User: The target is a bacterial transmembrane protein, possibly just one domain of it.

Target sequence: MENILAIREFWFGDSPDDVTTANQQAGLWWGKNPDIDLQIRQRFETTVQAAEKNQLADWENTPQGVVALVLLTDQFPRNMYRNTPRSFAFDTLARAFCRKGLQTDFYMALRPIERLFLHLPLTHSELLPDQEQAVALGTALVEQVAAGEKECFAGYLSFAIRHRDIIARFGRFPHRNQILQRQSTPAELEFLQQPGSSF

Starting antibody Fv, numbered sequentially along each chain: VH: EVQLVESGGGVVQPGGSLRLSCAASGFNFGYDAMSWIRQAPGKGLEWVSGISPNSDEIYYRDSVKGRFTISRDNSRKTLYLQMNSLRAEDTAVYYCARAQYYFGGYTYLGYWGQGTTVTVSS VL: DIVMTQTPLSLPVTPGEPASISCRSNQDLRNLLFGSQLEWYLQKPGQSPRLLIYKASFRKSGVPDRFSGSGAGTDFTLRISRVEAEDVGVYYCMQSLEKPYTFGQGTKVDIK

A model of the two together, with the target as the first chain:
Amino acid sequence: MENILAIREFWFGDSPDDVTTANQQAGLWWGKNPDIDLQIRQRFETTVQAAEKNQLADWENTPQGVVALVLLTDQFPRNMYRNTPRSFAFDTLARAFCRKGLQTDFYMALRPIERLFLHLPLTHSELLPDQEQAVALGTALVEQVAAGEKECFAGYLSFAIRHRDIIARFGRFPHRNQILQRQSTPAELEFLQQPGSSF
Amino acid sequence: EVQLVESGGGVVQPGGSLRLSCAASGFNFGYDAMSWIRQAPGKGLEWVSGISPNSDEIYYRDSVKGRFTISRDNSRKTLYLQMNSLRAEDTAVYYCARAQYYFGGYTYLGYWGQGTTVTVSS
Amino acid sequence: DIVMTQTPLSLPVTPGEPASISCRSNQDLRNLLFGSQLEWYLQKPGQSPRLLIYKASFRKSGVPDRFSGSGAGTDFTLRISRVEAEDVGVYYCMQSLEKPYTFGQGTKVDIK
Repeated sequence: MENILAIREFWFGDSPDDVTTANQQAGLWWGKNPDIDLQIRQRFETTVQAAEKNQLADWENTPQGVVALVLLTDQFPRNMYRNTPRSFAFDTLARAFCRKGLQTDFYMALRPIERLFLHLPLTHSELLPDQEQAVALGTALVEQVAAGEKECFAGYLSFAIRHRDIIARFGRFPHRNQILQRQSTPAELEFLQQPGSSF
Repeated sequence: EVQLVESGGGVVQPGGSLRLSCAASGFNFGYDAMSWIRQAPGKGLEWVSGISPNSDEIYYRDSVKGRFTISRDNSRKTLYLQMNSLRAEDTAVYYCARAQYYFGGYTYLGYWGQGTTVTVSS
Repeated sequence: DIVMTQTPLSLPVTPGEPASISCRSNQDLRNLLFGSQLEWYLQKPGQSPRLLIYKASFRKSGVPDRFSGSGAGTDFTLRISRVEAEDVGVYYCMQSLEKPYTFGQGTKVDIK
């Protein structure tokens, strides 16, 4: 069983500078590396299961605990269970933790890079209102960060906008159809032939 | 601070071999894809080869396939390029570059080393 | 392989004046998640290349705001709003949509 500090140090490293953190951790966060997926499973699966069973309720009482819970339910299942339906099975729980972290006193205590990850359960939602909220939060984040950080966070915002556009167009993520055994429409099949359609 | 330092360049006869190394520091080397890029004297940049973090995806430009082998040792934080059957047209400065990730697997060559010179001449 | 074509190949400039470099691809570079997978690099004399622009229009951290990228799909432009002496070097576009990644021929920017 891992604790809040271990999860946060694993994911964010030890730099207090968000641009440095993003540069150092980008491969962990955005790469698709089976060896890292296995390491996450070996180290954190017991803790992910504890979050699923509501055994970590006291972690909801701090901003840092809420970010750890979001990582356990939104990010780690996508590593541990990649290409299976279980990778998405925690998404409703992740959105609930996201909403706790959006409370003003919690949210304002978080670093901008931690807020980015707090928002991701909304970006992963197949509900258009959640997608629109994620874009609004990302837009506000770009406005709030220091001038030297704006290009980094604008990059993340552009990614959120493209997720929203997919949900606005199809009502769901077509790349999940095969994993979830959902039959694709002809329009979705054509979409899936394009570069970047499977993420 | 990200640093990439290439070594192993030199003068070699056609048909010969060289092994280039790139020592990396200041980032989590095992998390990132890496590339070799070269530049012949007075010419433009040419991407040569790339390797994924765990070496399960490896790519070469056609002109070097079968002659060059990219590899990495994550415990030593080192990228390698084994160059066999060298030809005059392989004469270039060889750069090591970090293929930095963004969302969904987008990568760009965000950090470059200083380069090491390979000269193939008889 | 995707072919990248830069124009002009040589660009003499006067400090303080604007400069533009064109880059064209023989294939659409759009990715649904990232937009156009087109980067701009600068190689100053005696130095290794450095990244200026990614995703066609996003400046890398630390790059001055006088540099801007525009375009989508197959047709791209790098613009320098007011050229400075330190901007001398060779500018390359590169596509990162498909391996092998491919560069344009380079545009040598020099002071007149």

Every structure and binding outcome here comes from computation, not measurement.

The first round is light S61L, in CDR-L2, where serine grazes the target's Val19 and Gly148. Does it strengthen or weaken the complex?

Expert: Neither, by prediction, so the starting design remains the current lead. Leucine rests against both residues, but this extra contact seems to add little.

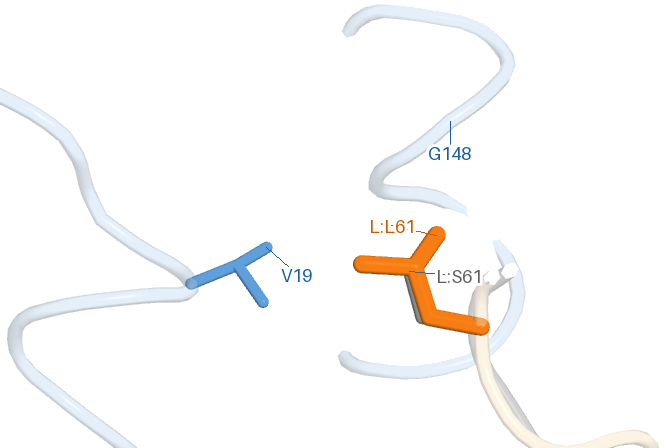
Light S61L beside target Val19 and Gly148, with the old side chain gray, the new one orange and target residues blue. Here and below, any dashes link polar atoms that lie close in one sampled model; the text follows the consensus of the predictions, so the two can differ.

User: Heavy Phe103, in CDR-H3, packs against the target's Trp30, Leu116, Leu120, Tyr156 and Phe159. Does F103P leave the target bound more firmly?

Expert: Yes, more firmly in the model, and it becomes the current lead. Proline keeps the three aromatic partners but loses both leucines. Heavy Tyr102 gains a hydrogen bond to the target's Gly155 backbone, and light Phe58 meets target Ser158. A compact ring may seat the loop better while stiffening it.

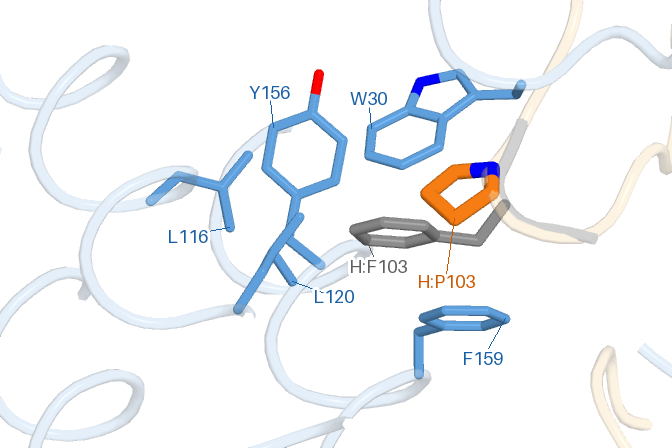
Heavy F103P with target Trp30, Leu116, Leu120, Tyr156 and Phe159.

User: Heavy Asn54, in CDR-H2, touches target Asp35, and light Arg59, in CDR-L2, skims target Glu151. How does heavy N54S + light R59H rank?

Expert: Above the current lead in predicted binding, so both changes carry forward. Serine still touches Asp35, while histidine packs against Glu151 and hydrogen-bonds to it. The heavy Gly30 backbone also bonds to target Asn33, and heavy Asp56 meets target Pro34. Shorter side chains may fit more closely, but neither change can be credited alone.

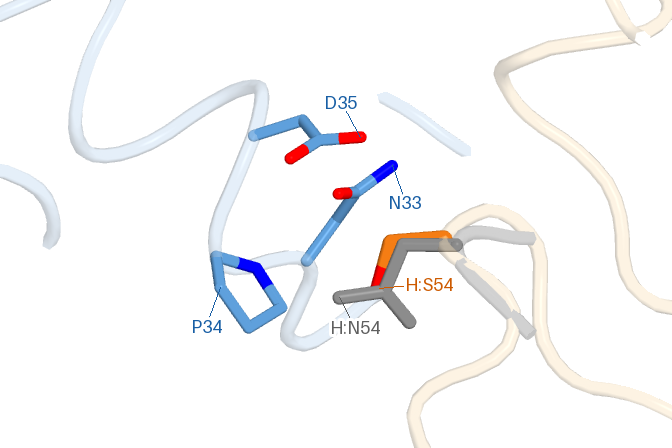
Heavy N54S with target Asn33, Pro34 and Asp35.

User: Heavy Arg98, in CDR-H3, hydrogen-bonds to both the backbone and side chain of target Asn23. Is R98Y better, worse or the same?

Expert: Far worse, as predicted, and it is dropped. Tyrosine keeps only the backbone bond, and heavy Tyr111 loses its hold on Asn23 too. Arginine's flexible reach and multiple donors probably support a polar network that a stiff ring cannot.

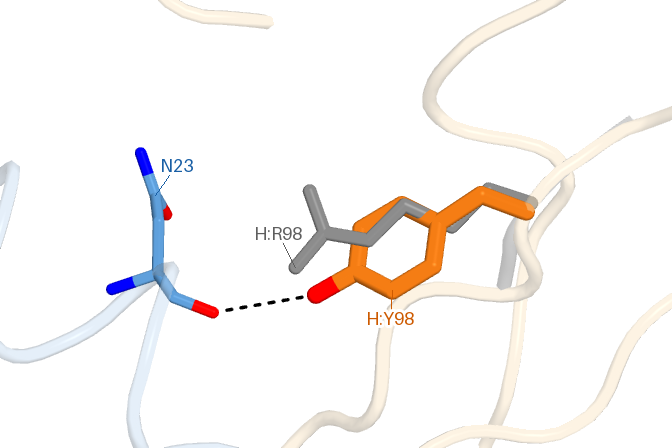
Heavy R98Y with target Asn23.

User: Heavy Tyr31, in CDR-H1, lies against the target's Gly27, Leu28 and Ile36. Does Y31R favor binding or disfavor it?

Expert: The prediction strongly disfavors it, so tyrosine stays. Arginine reaches the same residues, but heavy Asn28 loses its hydrogen bond to the target's Gln24 backbone. This nonpolar patch likely suits a flat ring better than a flexible, charged chain.

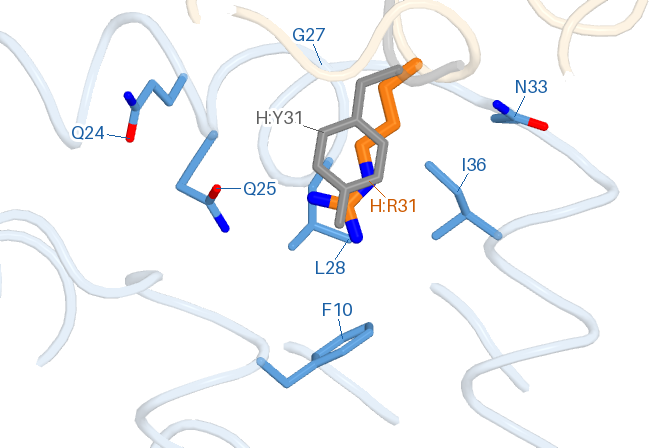
Heavy Y31R with target residues including Gln24, Gly27, Leu28 and Ile36.

User: Light His59 packs on and hydrogen-bonds to target Glu151. Would H59Y bind less well?

Expert: No, it is expected to bind about as well, and the current lead stands. Tyrosine hardly reaches Glu151, suggesting that the histidine's bond matters little and may not explain the earlier paired gain.

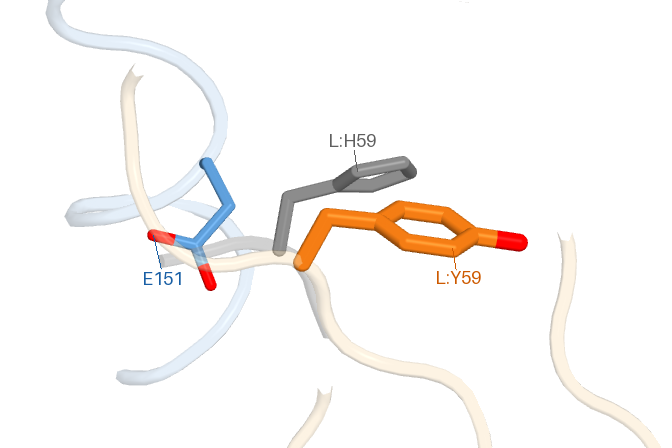
Light H59Y with target Glu151.

User: Heavy Gly30, in CDR-H1, hydrogen-bonds through its backbone to target Asn33. Does G30M strengthen or weaken the complex?

Expert: It does neither in the model, so glycine is kept. The backbone bond survives and methionine adds no steady contact, which may be why the side chain makes no difference.

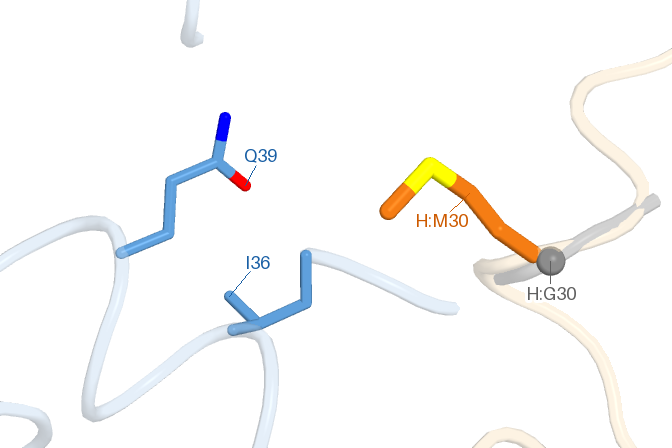
Heavy G30M near target Ile36 and Gln39.

User: In CDR-L1, light Leu32 packs against the target's Phe191, Gln194, Gly196 and Ser197, with a backbone bond to Pro195. Light Leu33 touches target Phe159 and Phe199. Is the target held more firmly with L32Q + L33Q?

Expert: No, just about as firmly by prediction, so neither is adopted. Light Gln32 keeps those contacts and adds a hydrogen bond to Gln194. Light Gln33 trades Phe159 for packing on Gly196 and hydrogen bonds to target Arg162, Gly196 and Ser198. The new bonds may be offset by lost hydrophobic contact and by light Lys55 nearing the like-charged Arg162.

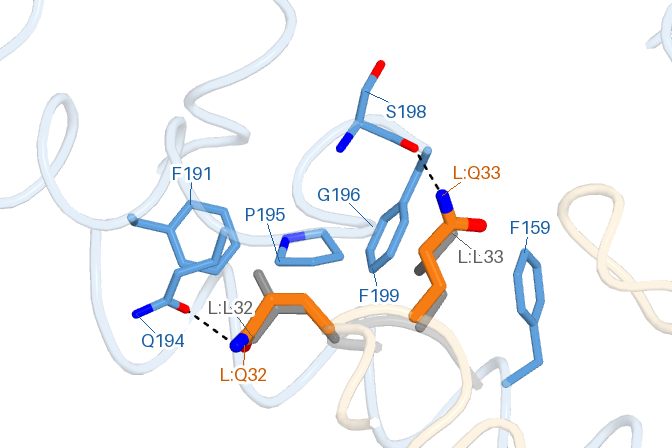
Light L32Q + L33Q with target Phe159, Phe191, Gln194, Pro195, Gly196, Ser198 and Phe199.

User: Light Asn31, also in CDR-L1, rests on target Pro195. Where does N31D rank?

Expert: Below the current lead in predicted binding, and it is discarded. Aspartate shifts to target Gly196, bonding to its backbone, and light Leu33 and Phe34 gain packing. However, heavy Tyr101, Tyr102 and Tyr111 lose contacts with target Ala26, Gly155 and Asn23, respectively. A charge without a positive partner may be costly, though the contacts give no clear answer.

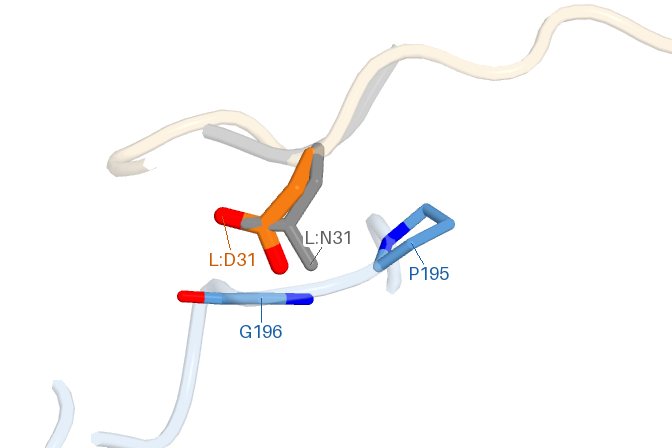
Light N31D with target Pro195 and Gly196.

User: Light Gly35, in the same loop, only brushes target Arg162. Is G35D better, worse or the same?

Expert: Better, according to the prediction, making it the current lead. Aspartate packs against Arg162 and forms a salt bridge, while heavy Ala33, Ser52 and Glu57 gain contact with target Phe199. The charge pairing and added packing plausibly outweigh the loss of heavy Tyr101's contact with target Ala26 and heavy Tyr102's with target Gly155.

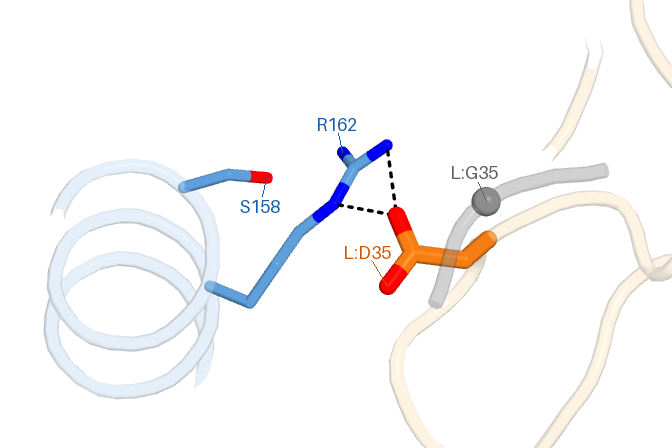
Light G35D with target Ser158 and Arg162.

User: Light Leu32 now touches the target's Phe191, Leu192, Gln194 and Gly196, and retains its backbone bond to Pro195. Does L32S favor binding or disfavor it?

Expert: Neither, the model suggests, so leucine remains. Serine loses the packing but keeps the backbone bond. As glutamine was also tolerated in a paired change, the side chain here seems to matter little.

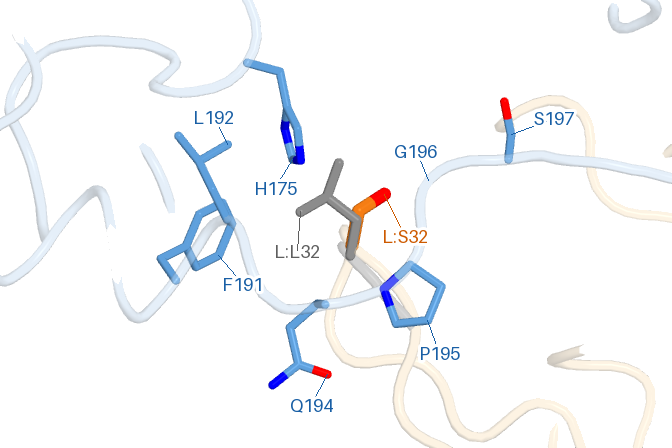
Light L32S with target residues including Phe191, Leu192, Gln194, Pro195 and Gly196.

User: Heavy Gly104, in CDR-H3, makes a backbone hydrogen bond to target Ser197. Would G104K bind less well?

Expert: Yes, far less well by prediction, and glycine stays. Lysine loses that bond and presses against target Phe159, His163 and Phe199. Heavy Gly105 and Tyr111 gain bonds to target Trp30 and Asn23, but heavy Ala33, Ser52 and Glu57 all lose Phe199. A long, charged side chain probably crowds this aromatic region and displaces the target's C-terminal tail.

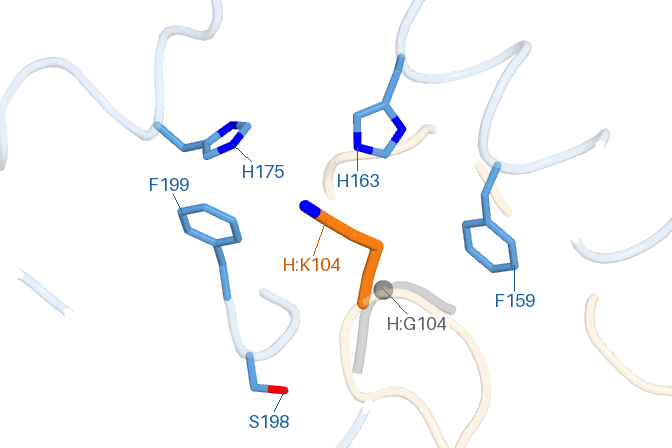
Heavy G104K with target Phe159, His163, His175, Ser198 and Phe199.

User: Heavy Pro53, in CDR-H2, grazes target Asn33, and light Phe58, in CDR-L2, packs on target Gly155 and Ser158. Does heavy P53H + light F58H strengthen or weaken the complex?

Expert: It weakens the modelled complex, so both are dropped. Heavy His53 hydrogen-bonds to Asn33 and the target's Lys32 backbone. Light His58 bonds to Ser158 but leaves Gly155, and light Lys99 meets target Phe199. The new bonds may not repay the loss of proline's rigidity or phenylalanine's nonpolar face, though either change could be responsible.

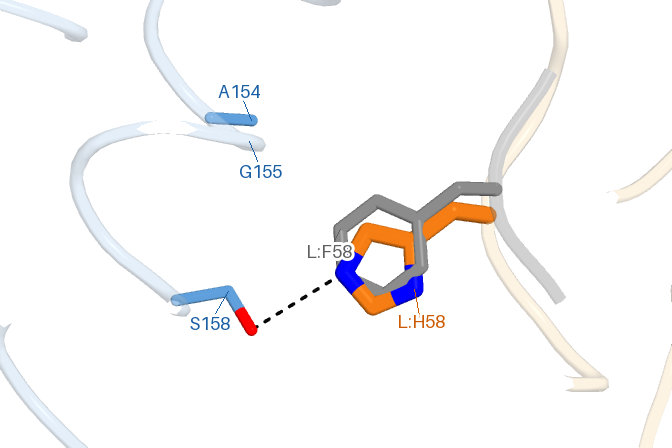
Light F58H with target Ala154, Gly155 and Ser158.

User: Heavy Glu57, in CDR-H2, touches target Phe199, and heavy Tyr106, in CDR-H3, lies on target Gly196 and Ser197. Does E57V + Y106L hold the target more firmly?

Expert: No, less firmly in the prediction, so the current lead is unchanged. Neither replacement keeps a steady contact. Heavy Ala33, Ser52 and Tyr59 also lose Phe199, although light Leu33 picks it up. The smaller side chains likely leave the tail poorly supported, but their effects cannot be separated.

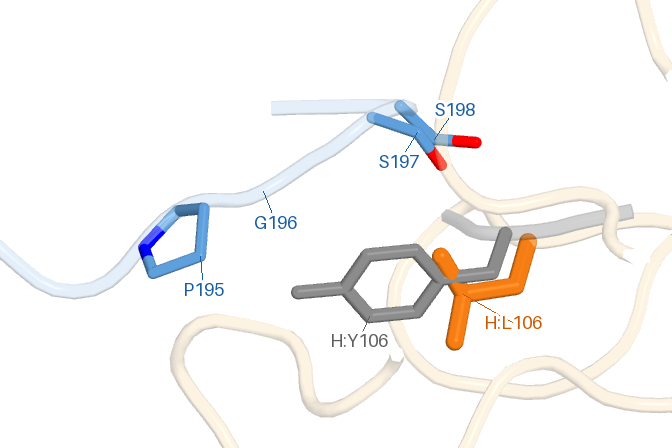
Heavy Y106L with target Pro195, Gly196, Ser197 and Ser198.

User: Which design is best overall, and what does this target want?

Expert: The best carries heavy N54S + F103P and light G35D + R59H, and is predicted to bind far better than the start.

Final sequence: VH: EVQLVESGGGVVQPGGSLRLSCAASGFNFGYDAMSWIRQAPGKGLEWVSGISPSSDEIYYRDSVKGRFTISRDNSRKTLYLQMNSLRAEDTAVYYCARAQYYPGGYTYLGYWGQGTTVTVSS VL: DIVMTQTPLSLPVTPGEPASISCRSNQDLRNLLFDSQLEWYLQKPGQSPRLLIYKASFHKSGVPDRFSGSGAGTDFTLRISRVEAEDVGVYYCMQSLEKPYTFGQGTKVDIK

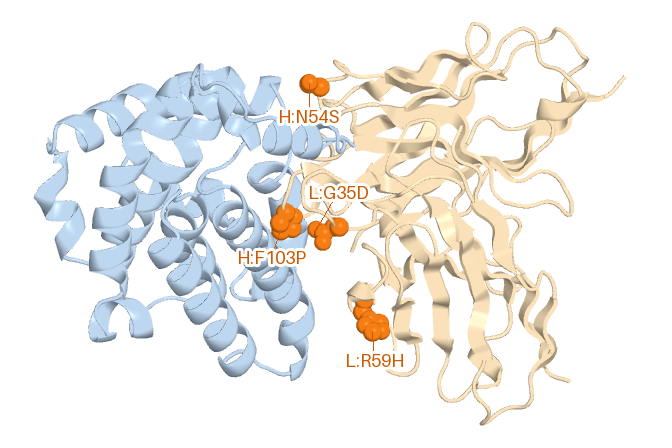
The final complex, with the target pale blue, the binder pale orange and side chains that differ from the start as orange spheres.

The predictions favor an aromatic ring at heavy 31 over target Gly27, Leu28 and Ile36, and arginine at heavy 98 beside target Asn23. They prefer compact proline at heavy 103 against target Trp30, Tyr156 and Phe159, glycine at heavy 104, and aspartate at light 35 to pair with target Arg162.

On evidence from paired changes only, they favor heavy Ser54 with light His59, keeping heavy Pro53 with light Phe58, and keeping heavy Glu57 with Tyr106 around the target's tail. Heavy 30 and light 32, 59 and 61 tolerate the substitutions tried.

The predictions argue against positive charge at heavy 31 or 104, aspartate at light 31, and changes that loosen the heavy chain's hold on target Asn23 or Phe199, even when new contacts appear elsewhere.